The target is adenosylcobinamide kinase from Facklamia, possibly a single domain of it: MGEIIYYTGGAKSGKSRLAQEEIYIRKHQQVAYIATQANEFLDPEIERSIEKHRLSRPSHWHTYEQAQKLDQLIKKISEDYQCVLVDCMTVWLTNLLFDSWQNLADHQEVSFDQCVNNLTGVEIQKAEEYVMQELRLFLKEAKEAKTDFIIVSNELGLGLVPEYKFSRIFRNIHGLMNQELAKQANQVYWVVSGIAVKIK

The starting binder is a nanobody, numbered sequentially along its chain: EVQLLESGGGLVQPGGSLRLSCAASGRDFFSLLMAWFRQAPGKERELVSEIFFYAGTDYADSVKGRFTISRDNSKNTLYLQMNSLKPEDTAVYYCNALVLTSGDSNYYWGQGTLVTVSS

The predicted pose of the binder on its target:
Amino acid sequence: MGEIIYYTGGAKSGKSRLAQEEIYIRKHQQVAYIATQANEFLDPEIERSIEKHRLSRPSHWHTYEQAQKLDQLIKKISEDYQCVLVDCMTVWLTNLLFDSWQNLADHQEVSFDQCVNNLTGVEIQKAEEYVMQELRLFLKEAKEAKTDFIIVSNELGLGLVPEYKFSRIFRNIHGLMNQELAKQANQVYWVVSGIAVKIK
Amino acid sequence: EVQLLESGGGLVQPGGSLRLSCAASGRDFFSLLMAWFRQAPGKERELVSEIFFYAGTDYADSVKGRFTISRDNSKNTLYLQMNSLKPEDTAVYYCNALVLTSGDSNYYWGQGTLVTVSS
Repeated sequence: MGEIIYYTGGAKSGKSRLAQEEIYIRKHQQVAYIATQANEFLDPEIERSIEKHRLSRPSHWHTYEQAQKLDQLIKKISEDYQCVLVDCMTVWLTNLLFDSWQNLADHQEVSFDQCVNNLTGVEIQKAEEYVMQELRLFLKEAKEAKTDFIIVSNELGLGLVPEYKFSRIFRNIHGLMNQELAKQANQVYWVVSGIAVKIK
Repeated sequence: EVQLLESGGGLVQPGGSLRLSCAASGRDFFSLLMAWFRQAPGKERELVSEIFFYAGTDYADSVKGRFTISRDNSKNTLYLQMNSLKPEDTAVYYCNALVLTSGDSNYYWGQGTLVTVSS
């Protein structure tokens, strides 16, 4: 049975670099990298950022670009690798929220703008439940795999956040996601100023 | 590194209009949340308006119906259309963005642009 190792930290903490260094410490050779950046529902200018991150990785790692359905991807590929690095779950969360509200807008036959500006508390709670269900499916598959998983997310709760409705919605769901990641992981590292502090 | 640069401030008479712009430069980014803040002399900085993704907008009560926030993603630019300006809108206006990339998420602030509303 493989391990789940979770790295979290604030902006410019070095968490992605330290997560990648963990792979070298464990001497893994067959590595899959899951880049969670989605292009189909988000700003098309993101593609340059995705390419910059791809070029920063060791070229021998196999890269998978997957915005959603992480459980299905890892079920399909995990047996081929000693380690899977998922970077990053914060970006993954934005993909799911966009998908959830785009689907709602389509069902209501209104624009995305009109849908999002009229979200009710119930619709927000359903988006949260959707995210948490998808997260638990992913973590269940990761726990059942023989492969090691290294998972990265951000710690947004320690920074300044605008106080209006949408920033609060995102912060709350993001916090629940990070709590579940930490709960299900075998090891948890908090990264601060380029140093990983083991907290679980 | 993302840099935010505000422009479009100036002196305007009460009842007038201005359009503020915030251009983003540096690496390409996705901004989950962008916002305008303002700080009047002797006051604390206050949130004026926010836009979530490209659509979810919210406003301070004092500017509702007069100010409109928007984004142009093709130009990486945030806008604030300010109509029916009042002397109490006099402040330095700041652009703010929460930028998400793999492995790096941060809040960025612009330097500010001054808006003066007076006779």

Every structure and binding effect described here is computed, not measured.

## Mutant 1: position 53

The binder receives valine in place of Phe53, a CDR2 residue resting against target Thr94, Leu97, Phe98, Trp101 and Phe112. Predicted binding is weaker, and the parent, the best design so far, stays. Valine reaches only Phe98, probably being too small for this broad hydrophobic patch.

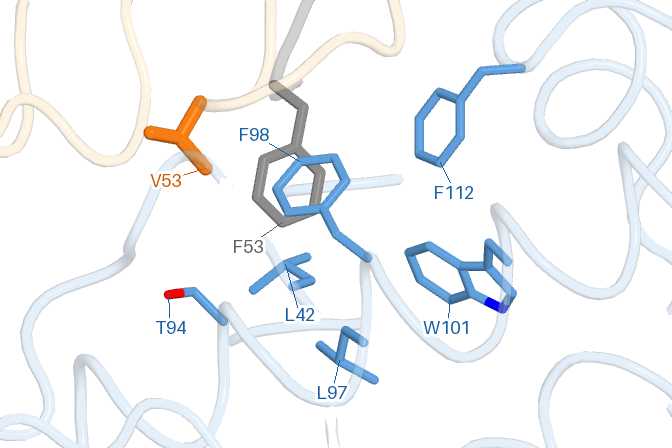
Valine (orange) in place of Phe53 (gray), with target residues including Phe98 and Trp101 in blue. Dashes in these pictures mark polar contacts in a single prediction; only those that persist from model to model count as bonds in the text.

## Mutant 2: positions 100 and 105

CDR3 takes isoleucine in place of Leu100, which contacts target Thr90, and alanine in place of Ser105, which hydrogen-bonds to target Asn154. Predicted binding is essentially unchanged, so neither is kept. Isoleucine grazes target Thr90 and Val91, while alanine lies against Asn154 and Leu156, perhaps offsetting the lost bond.

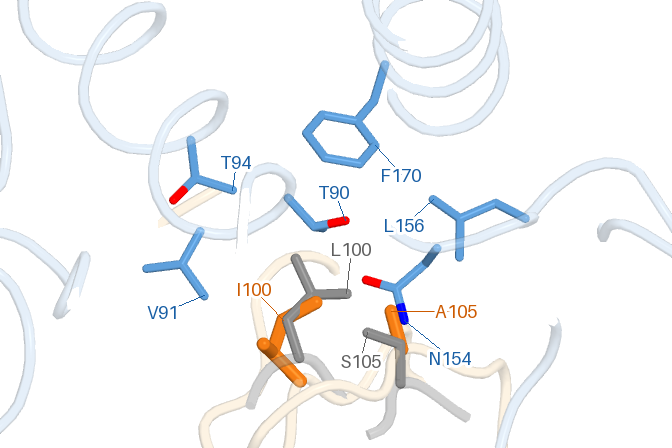
Isoleucine 100 and alanine 105 with target Thr90, Val91, Asn154 and Leu156.

## Mutant 3: positions 33, 101, 102 and 105

This mutant has isoleucine in place of Leu33, serine in place of Thr101, aspartate in place of Ser102 and alanine in place of Ser105. In the parent, Leu33 touches target Pro162 and Ser167, Thr101 has no steady partner, Ser102 meets target His53, and Ser105 bonds to target Asn154.

The mutant is predicted to bind more tightly and becomes the parent. Ile33 contacts target Tyr164 and Ser167, while residues 101 and 102 hold no lasting contacts. Ala105 rests on Asn154, which gains a hydrogen bond from the binder's Gly103 backbone. That bond may help, but no single mutation can be credited.

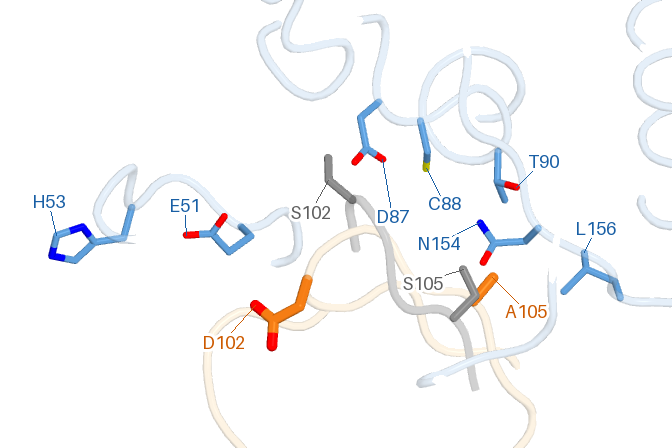
Aspartate 102 and alanine 105 with target His53, Asn154 and Leu156.

## Mutant 4: positions 29, 53, 58 and 96

The mutations are alanine in place of Phe29, valine in place of Phe53, asparagine in place of Asp58 and valine in place of Asn96. Phe29 brushes target Glu45, Phe53 covers the hydrophobic patch, Asp58 grazes target Lys165 and Phe166, and Asn96 hydrogen-bonds to target Tyr164.

The mutant comes out behind in the prediction and is dropped. The pose shifts, leaving Val53 on target Ile46 and Val96 on target Pro162. Losing the ring at 53, already unfavorable alone, is a likely contributor.

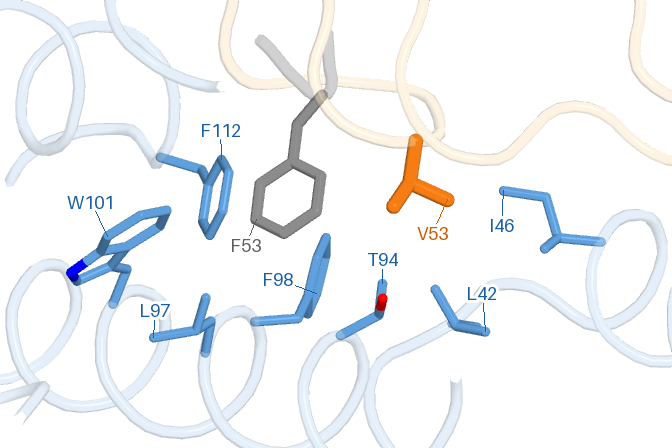
Valine in place of Phe53 with target Ile46, Phe98 and Trp101.

## Mutant 5: position 32

CDR1 takes phenylalanine in place of Leu32, which contacts target Phe170. The modelled interaction gets weaker, and leucine stays. The ring reaches both Phe170 and target Thr94, but binder Ile33 loses target Ser167 and binder Glu1 loses its salt bridge to target Lys12. The extra bulk may disturb the fit elsewhere.

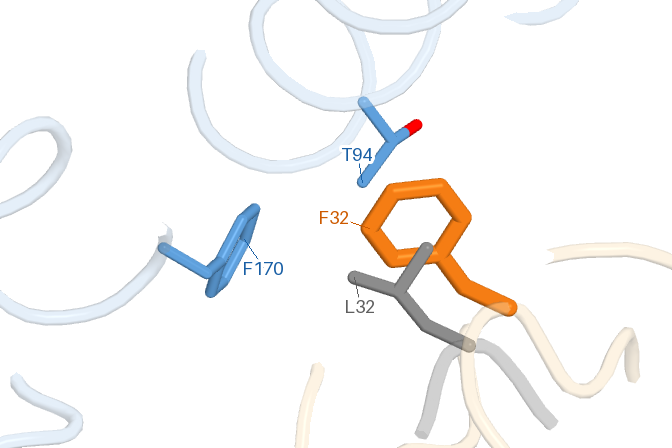
Phenylalanine in place of Leu32 with target Thr94 and Phe170.

## Mutant 6: positions 32, 50, 55 and 104

Here the binder has valine in place of Leu32, threonine in place of Glu50, serine in place of Ala55 and histidine in place of Asp104. Leu32 touches target Phe170, and Ala55 target Asp113. Glu50 hydrogen-bonds to the target backbone from Lys165 to Ser167, while Asp104 bonds to the backbone of target Lys12 and pairs with Lys15.

Predicted binding is far weaker, and the parent stands. No reliable pose emerges. Removing two carboxylates that anchor separate regions is a plausible cause, though neither is tested alone.

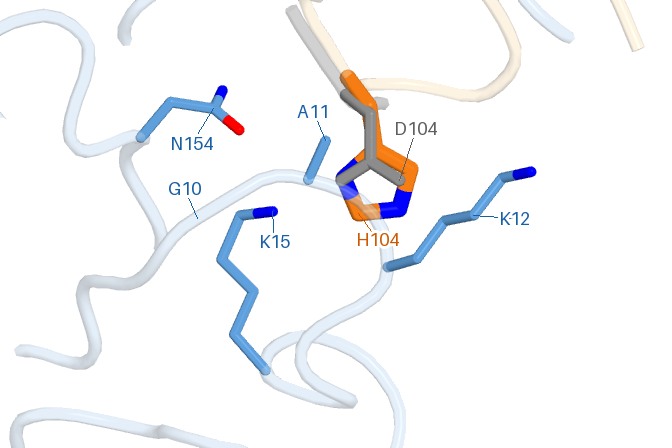
Histidine in place of Asp104, laid onto the parent's pose, with target Lys12 and Lys15.

## Mutant 7: positions 52 and 53

CDR2 carries valine in place of Phe52, which touches target Trp101 and Phe166, and isoleucine in place of Phe53, the ring on the hydrophobic patch. The pair is computed to be unfavorable and is discarded. Both new residues reach target Phe98 and Val52 retains Phe166, but neither holds Trp101, suggesting that they leave the patch underfilled.

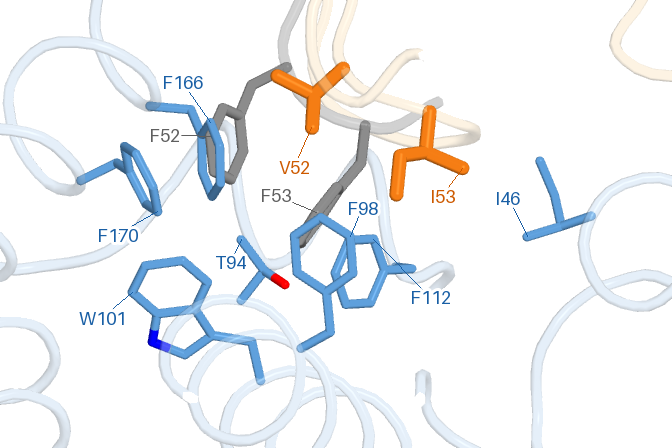
Valine 52 and isoleucine 53 with target Phe98, Trp101 and Phe166.

## Mutant 8: position 52

The only mutation is isoleucine in place of Phe52, again the residue against target Trp101 and Phe166. Predicted binding is stronger, making this the parent. Isoleucine keeps both partners, so they do not require a ring here. Binder Phe30 and Phe53 now reach target Phe41, perhaps because the smaller neighbor lets the loops settle.

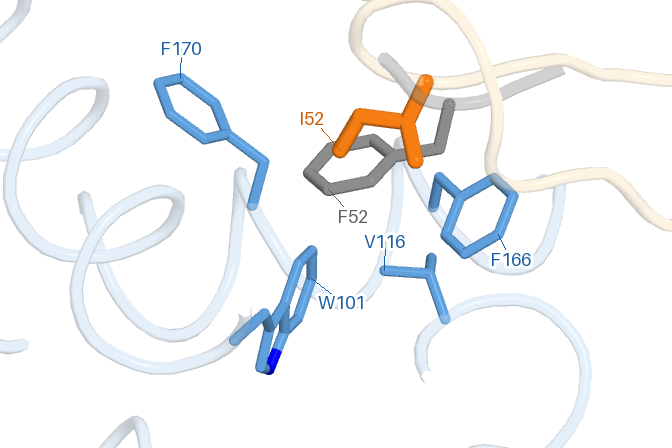
Isoleucine in place of Phe52 with target Trp101 and Phe166.

## Mutant 9: positions 29, 33, 57 and 100

This mutant has glycine in place of Phe29, tyrosine in place of Ile33, phenylalanine in place of Thr57 and aspartate in place of Leu100. The old residues respectively graze target Ile46, contact target Tyr164 and Phe166, hydrogen-bond to target Asn117, and rest on target Thr94.

It is predicted to bind much more weakly and is set aside. The model finds no dependable pose. Crowding at 33, a lost hydroxyl at 57 and a partly buried charge at 100 could each contribute.

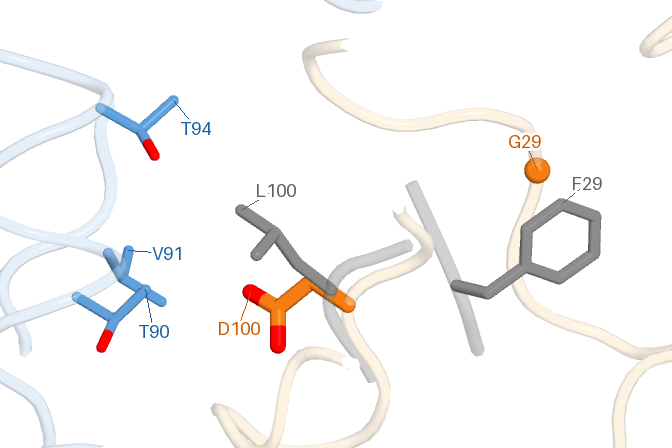
Aspartate 100 and glycine 29, laid onto the parent's pose, with target Thr90, Val91 and Thr94.

## Mutant 10: positions 34 and 100

The binder takes glutamate in place of Met34, which has no steady target contact, and isoleucine in place of Leu100, which touches target Thr94. The mutant comes out ahead in the prediction, and both mutations carry forward.

Glu34 also lacks a partner, and Ile100 only skims target Thr90 and Val91. Elsewhere, target Glu51 gains a salt bridge with binder Arg27 and a backbone hydrogen bond with binder Asp28. The benefit therefore seems indirect and cannot be assigned to either mutation.

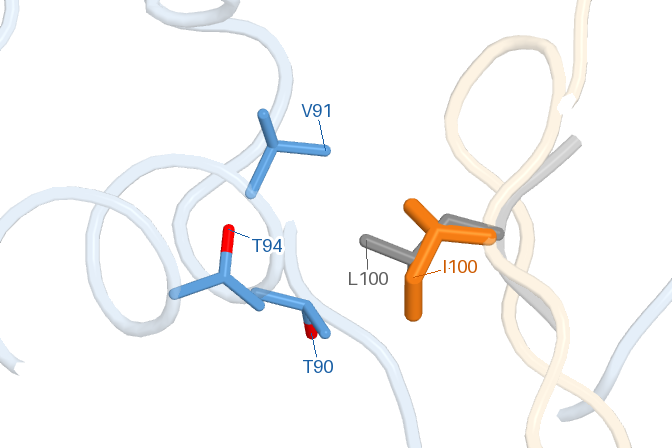
Isoleucine in place of Leu100 with target Thr90, Val91 and Thr94.

## Mutant 11: positions 27, 53, 55 and 56

The mutations are asparagine in place of Arg27, tyrosine in place of Phe53, tyrosine in place of Ala55 and methionine in place of Gly56. Arg27 pairs with target Glu51, Phe53 covers the hydrophobic patch, Ala55 touches target Phe112, and Gly56 lies loosely near target Val116.

The modelled interaction gets much weaker, so none is retained. The pose shifts and Asn27 has no partner. Tyr53 hydrogen-bonds to target Asn95 but lacks the contacts with Leu97, Trp101 and Phe112. Tyr55 and Met56 both meet target Phe98 and Phe112, possibly displacing the ring at 53.

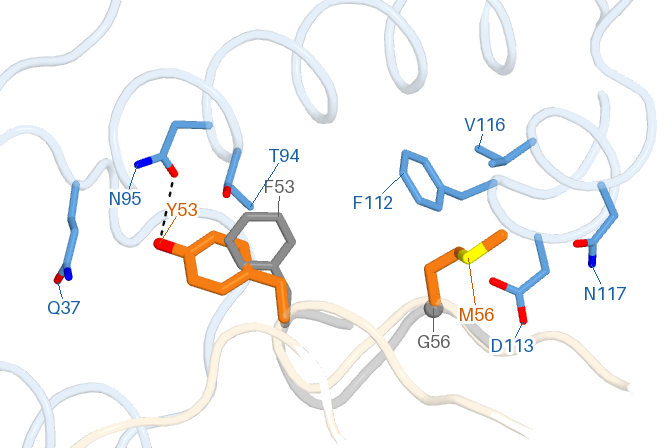
Tyrosine 53 and methionine 56, with the parent laid onto the new pose, near target Asn95, Phe112 and Val116.

## Mutant 12: positions 53 and 56

CDR2 has tyrosine in place of Phe53, on the hydrophobic patch, and asparagine in place of Gly56, which skims target Asp113, Val116, Asn117 and Phe166. The pair is computed to be strongly unfavorable and is left behind. No convincing pose is found. The patch may reject a hydroxyl, or position 56 may lack room for a side chain.

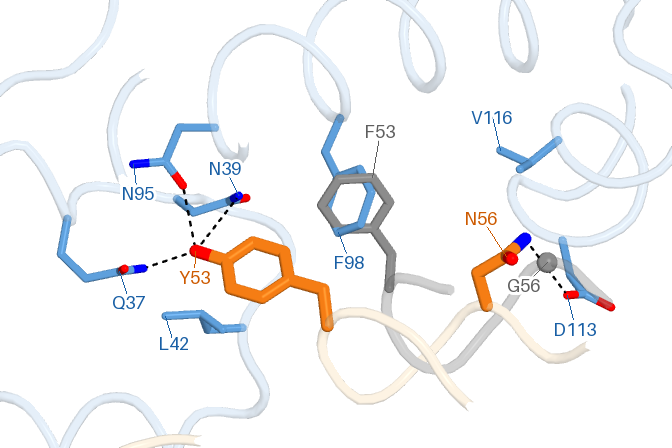
Tyrosine 53 and asparagine 56 with target Asn95, Phe98, Asp113 and Val116.

## Mutant 13: position 53

This mutant has just isoleucine in place of Phe53, which contacts target Phe41, Thr94, Leu97, Phe98, Trp101 and Phe112. Predicted binding is far weaker, and phenylalanine stays. Only Phe98 remains in contact, and the binder's CDR1 bonds to target Glu51 disappear. Hydrophobicity alone seems insufficient without the ring's reach and flat shape.

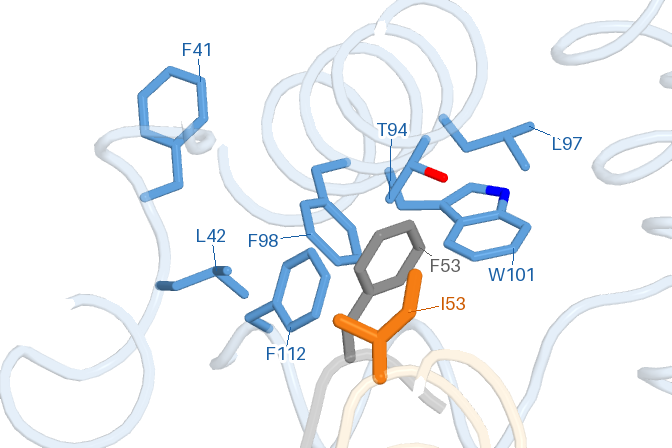
Isoleucine in place of Phe53 with target Phe41, Phe98, Trp101 and Phe112.

## Mutant 14: position 28

CDR1 receives methionine in place of Asp28, which bonds backbone to backbone with target Glu51, touches target Lys52 and hydrogen-bonds to target His53. The prediction comes out about level, and the parent remains. Methionine keeps only the backbone bond, suggesting that the aspartate's exposed side-chain bonds add little.

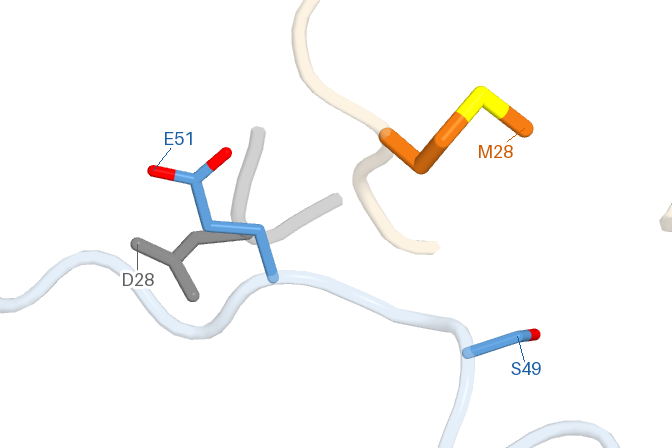
Methionine in place of Asp28, with the parent laid onto the new pose, near target Ser49 and Glu51.

## Mutant 15: positions 52, 53, 102 and 103

The binder has phenylalanine in place of Ile52, glycine in place of Phe53, glycine in place of Asp102 and serine in place of Gly103. Ile52 touches target Trp101 and Phe166, Phe53 spans the patch, Asp102 brushes target Leu55, and Gly103 bonds to target Asn154.

The mutant is predicted to bind more weakly and is not adopted. Phe52 extends to target Phe98 and Phe112, and Ser103 adds hydrogen bonds to target Ser16 and Asp87. These gains apparently cannot offset the missing ring at 53 and the binder's lost bonds to target Glu51.

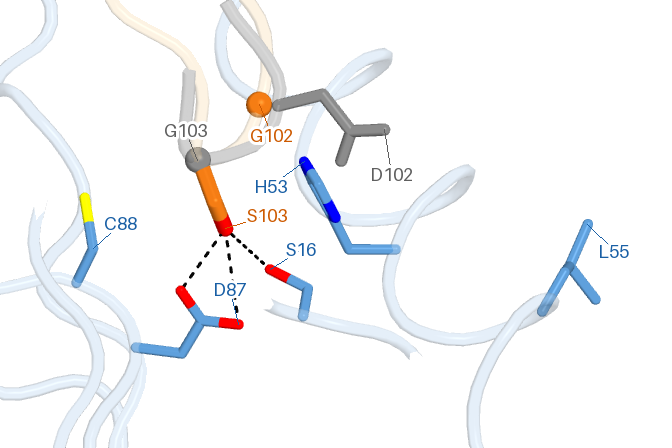
Serine 103 and glycine 102 with target Ser16, Leu55 and Asp87.

## Mutant 16: position 107

CDR3 takes leucine in place of Tyr107, which rests on target Val161 and hydrogen-bonds to target Ser167. The modelled interaction becomes far weaker, so tyrosine is retained. No trustworthy pose results. Leucine offers neither the ring nor the hydroxyl, and this site may need both.

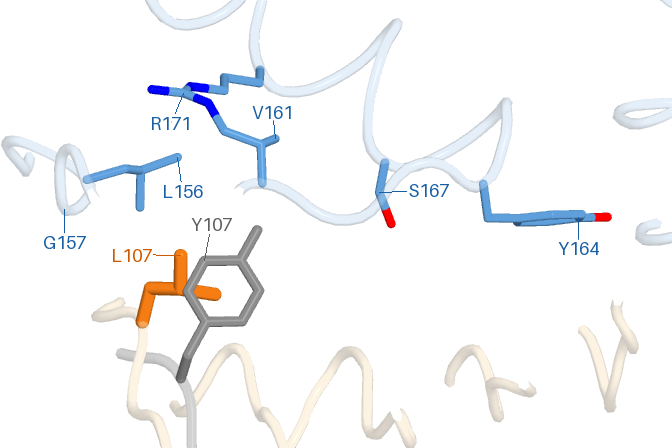
Leucine in place of Tyr107 with target Val161 and Ser167.

## Mutant 17: positions 104 and 107

The mutations are methionine in place of Asp104, which binds target Ala11, Lys12 and Lys15, and glutamate in place of Tyr107, the partner of target Val161 and Ser167. The mutant falls far behind in the prediction and is dropped. It docks differently, with Met104 near target Gln37 and Glu65 and Glu107 on target Asn39, probably because CDR3 has lost two anchors.

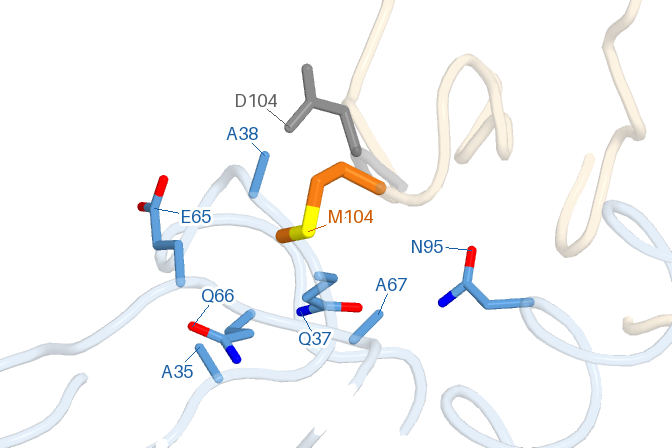
Methionine in place of Asp104, with the parent laid onto the new pose, near target Gln37, Ala38, Glu65 and Gln66.

## Mutant 18: positions 51 and 54

CDR2 has phenylalanine in place of Ile51, which grazes target Phe166, and arginine in place of Tyr54, which lies against target Leu42 and Ile46. Predicted binding is weaker, and the parent is kept. Phe51 still only grazes Phe166. Arg54 forms a salt bridge with target Asp43, seemingly a poor exchange for the nonpolar contacts, and the binder's bonds to target Glu51 also vanish.

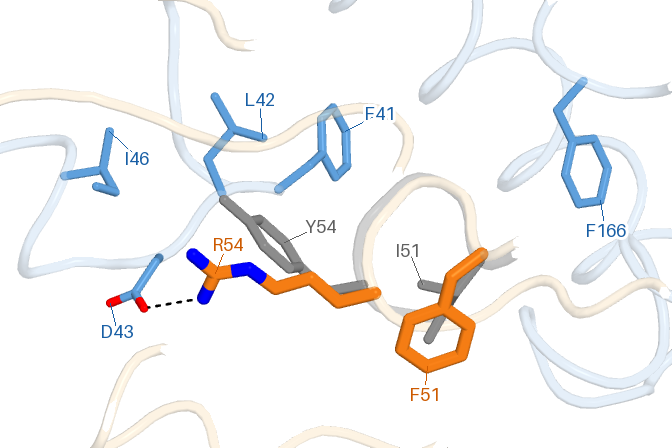
Arginine 54 and phenylalanine 51 with target Leu42, Asp43, Ile46 and Phe166.

## What the target asks of a binder

The best design is mutant 10, predicted to bind far more tightly than the starting nanobody: EVQLLESGGGLVQPGGSLRLSCAASGRDFFSLIEAWFRQAPGKERELVSEIIFYAGTDYADSVKGRFTISRDNSKNTLYLQMNSLKPEDTAVYYCNALVISDGDANYYWGQGTLVTVSS

It carries Ile33, Glu34, Ile52, Ile100, Ser101, Asp102 and Ala105.

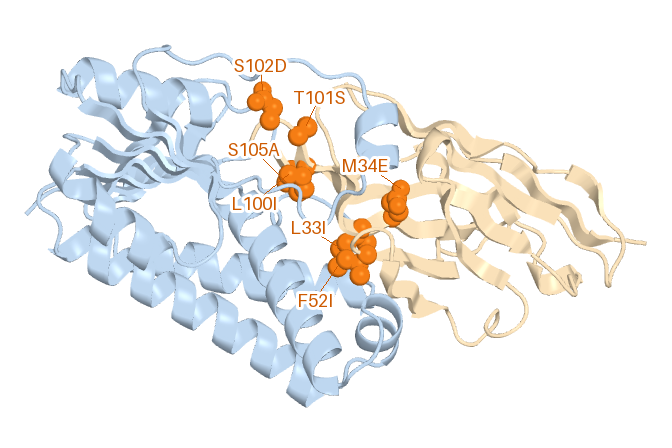
The final complex, with the target in pale blue, the binder in pale orange and the changed side chains as orange spheres.

The predictions favor phenylalanine at binder position 53, spanning the target patch around Phe98, Trp101 and Phe112, with the smaller isoleucine at 52. They also favor tyrosine at 107 against target Val161 and Ser167, and leucine over phenylalanine at 32.

With less certainty, since these change only in combination, they favor the binder's carboxylates at 50 and 104, facing the target's Lys165–Phe166 backbone and Lys15. The same holds for Arg27 opposite target Glu51, Tyr54 on target Leu42 and Ile46, and small residues at 55 and 56. Position 28 appears tolerant.

The changes to avoid are shrinking residue 53, crowding its neighbors, and giving up the anchors at 104 and 107. In these predictions, new hydrogen bonds or salt bridges do not make up for lost hydrophobic fit.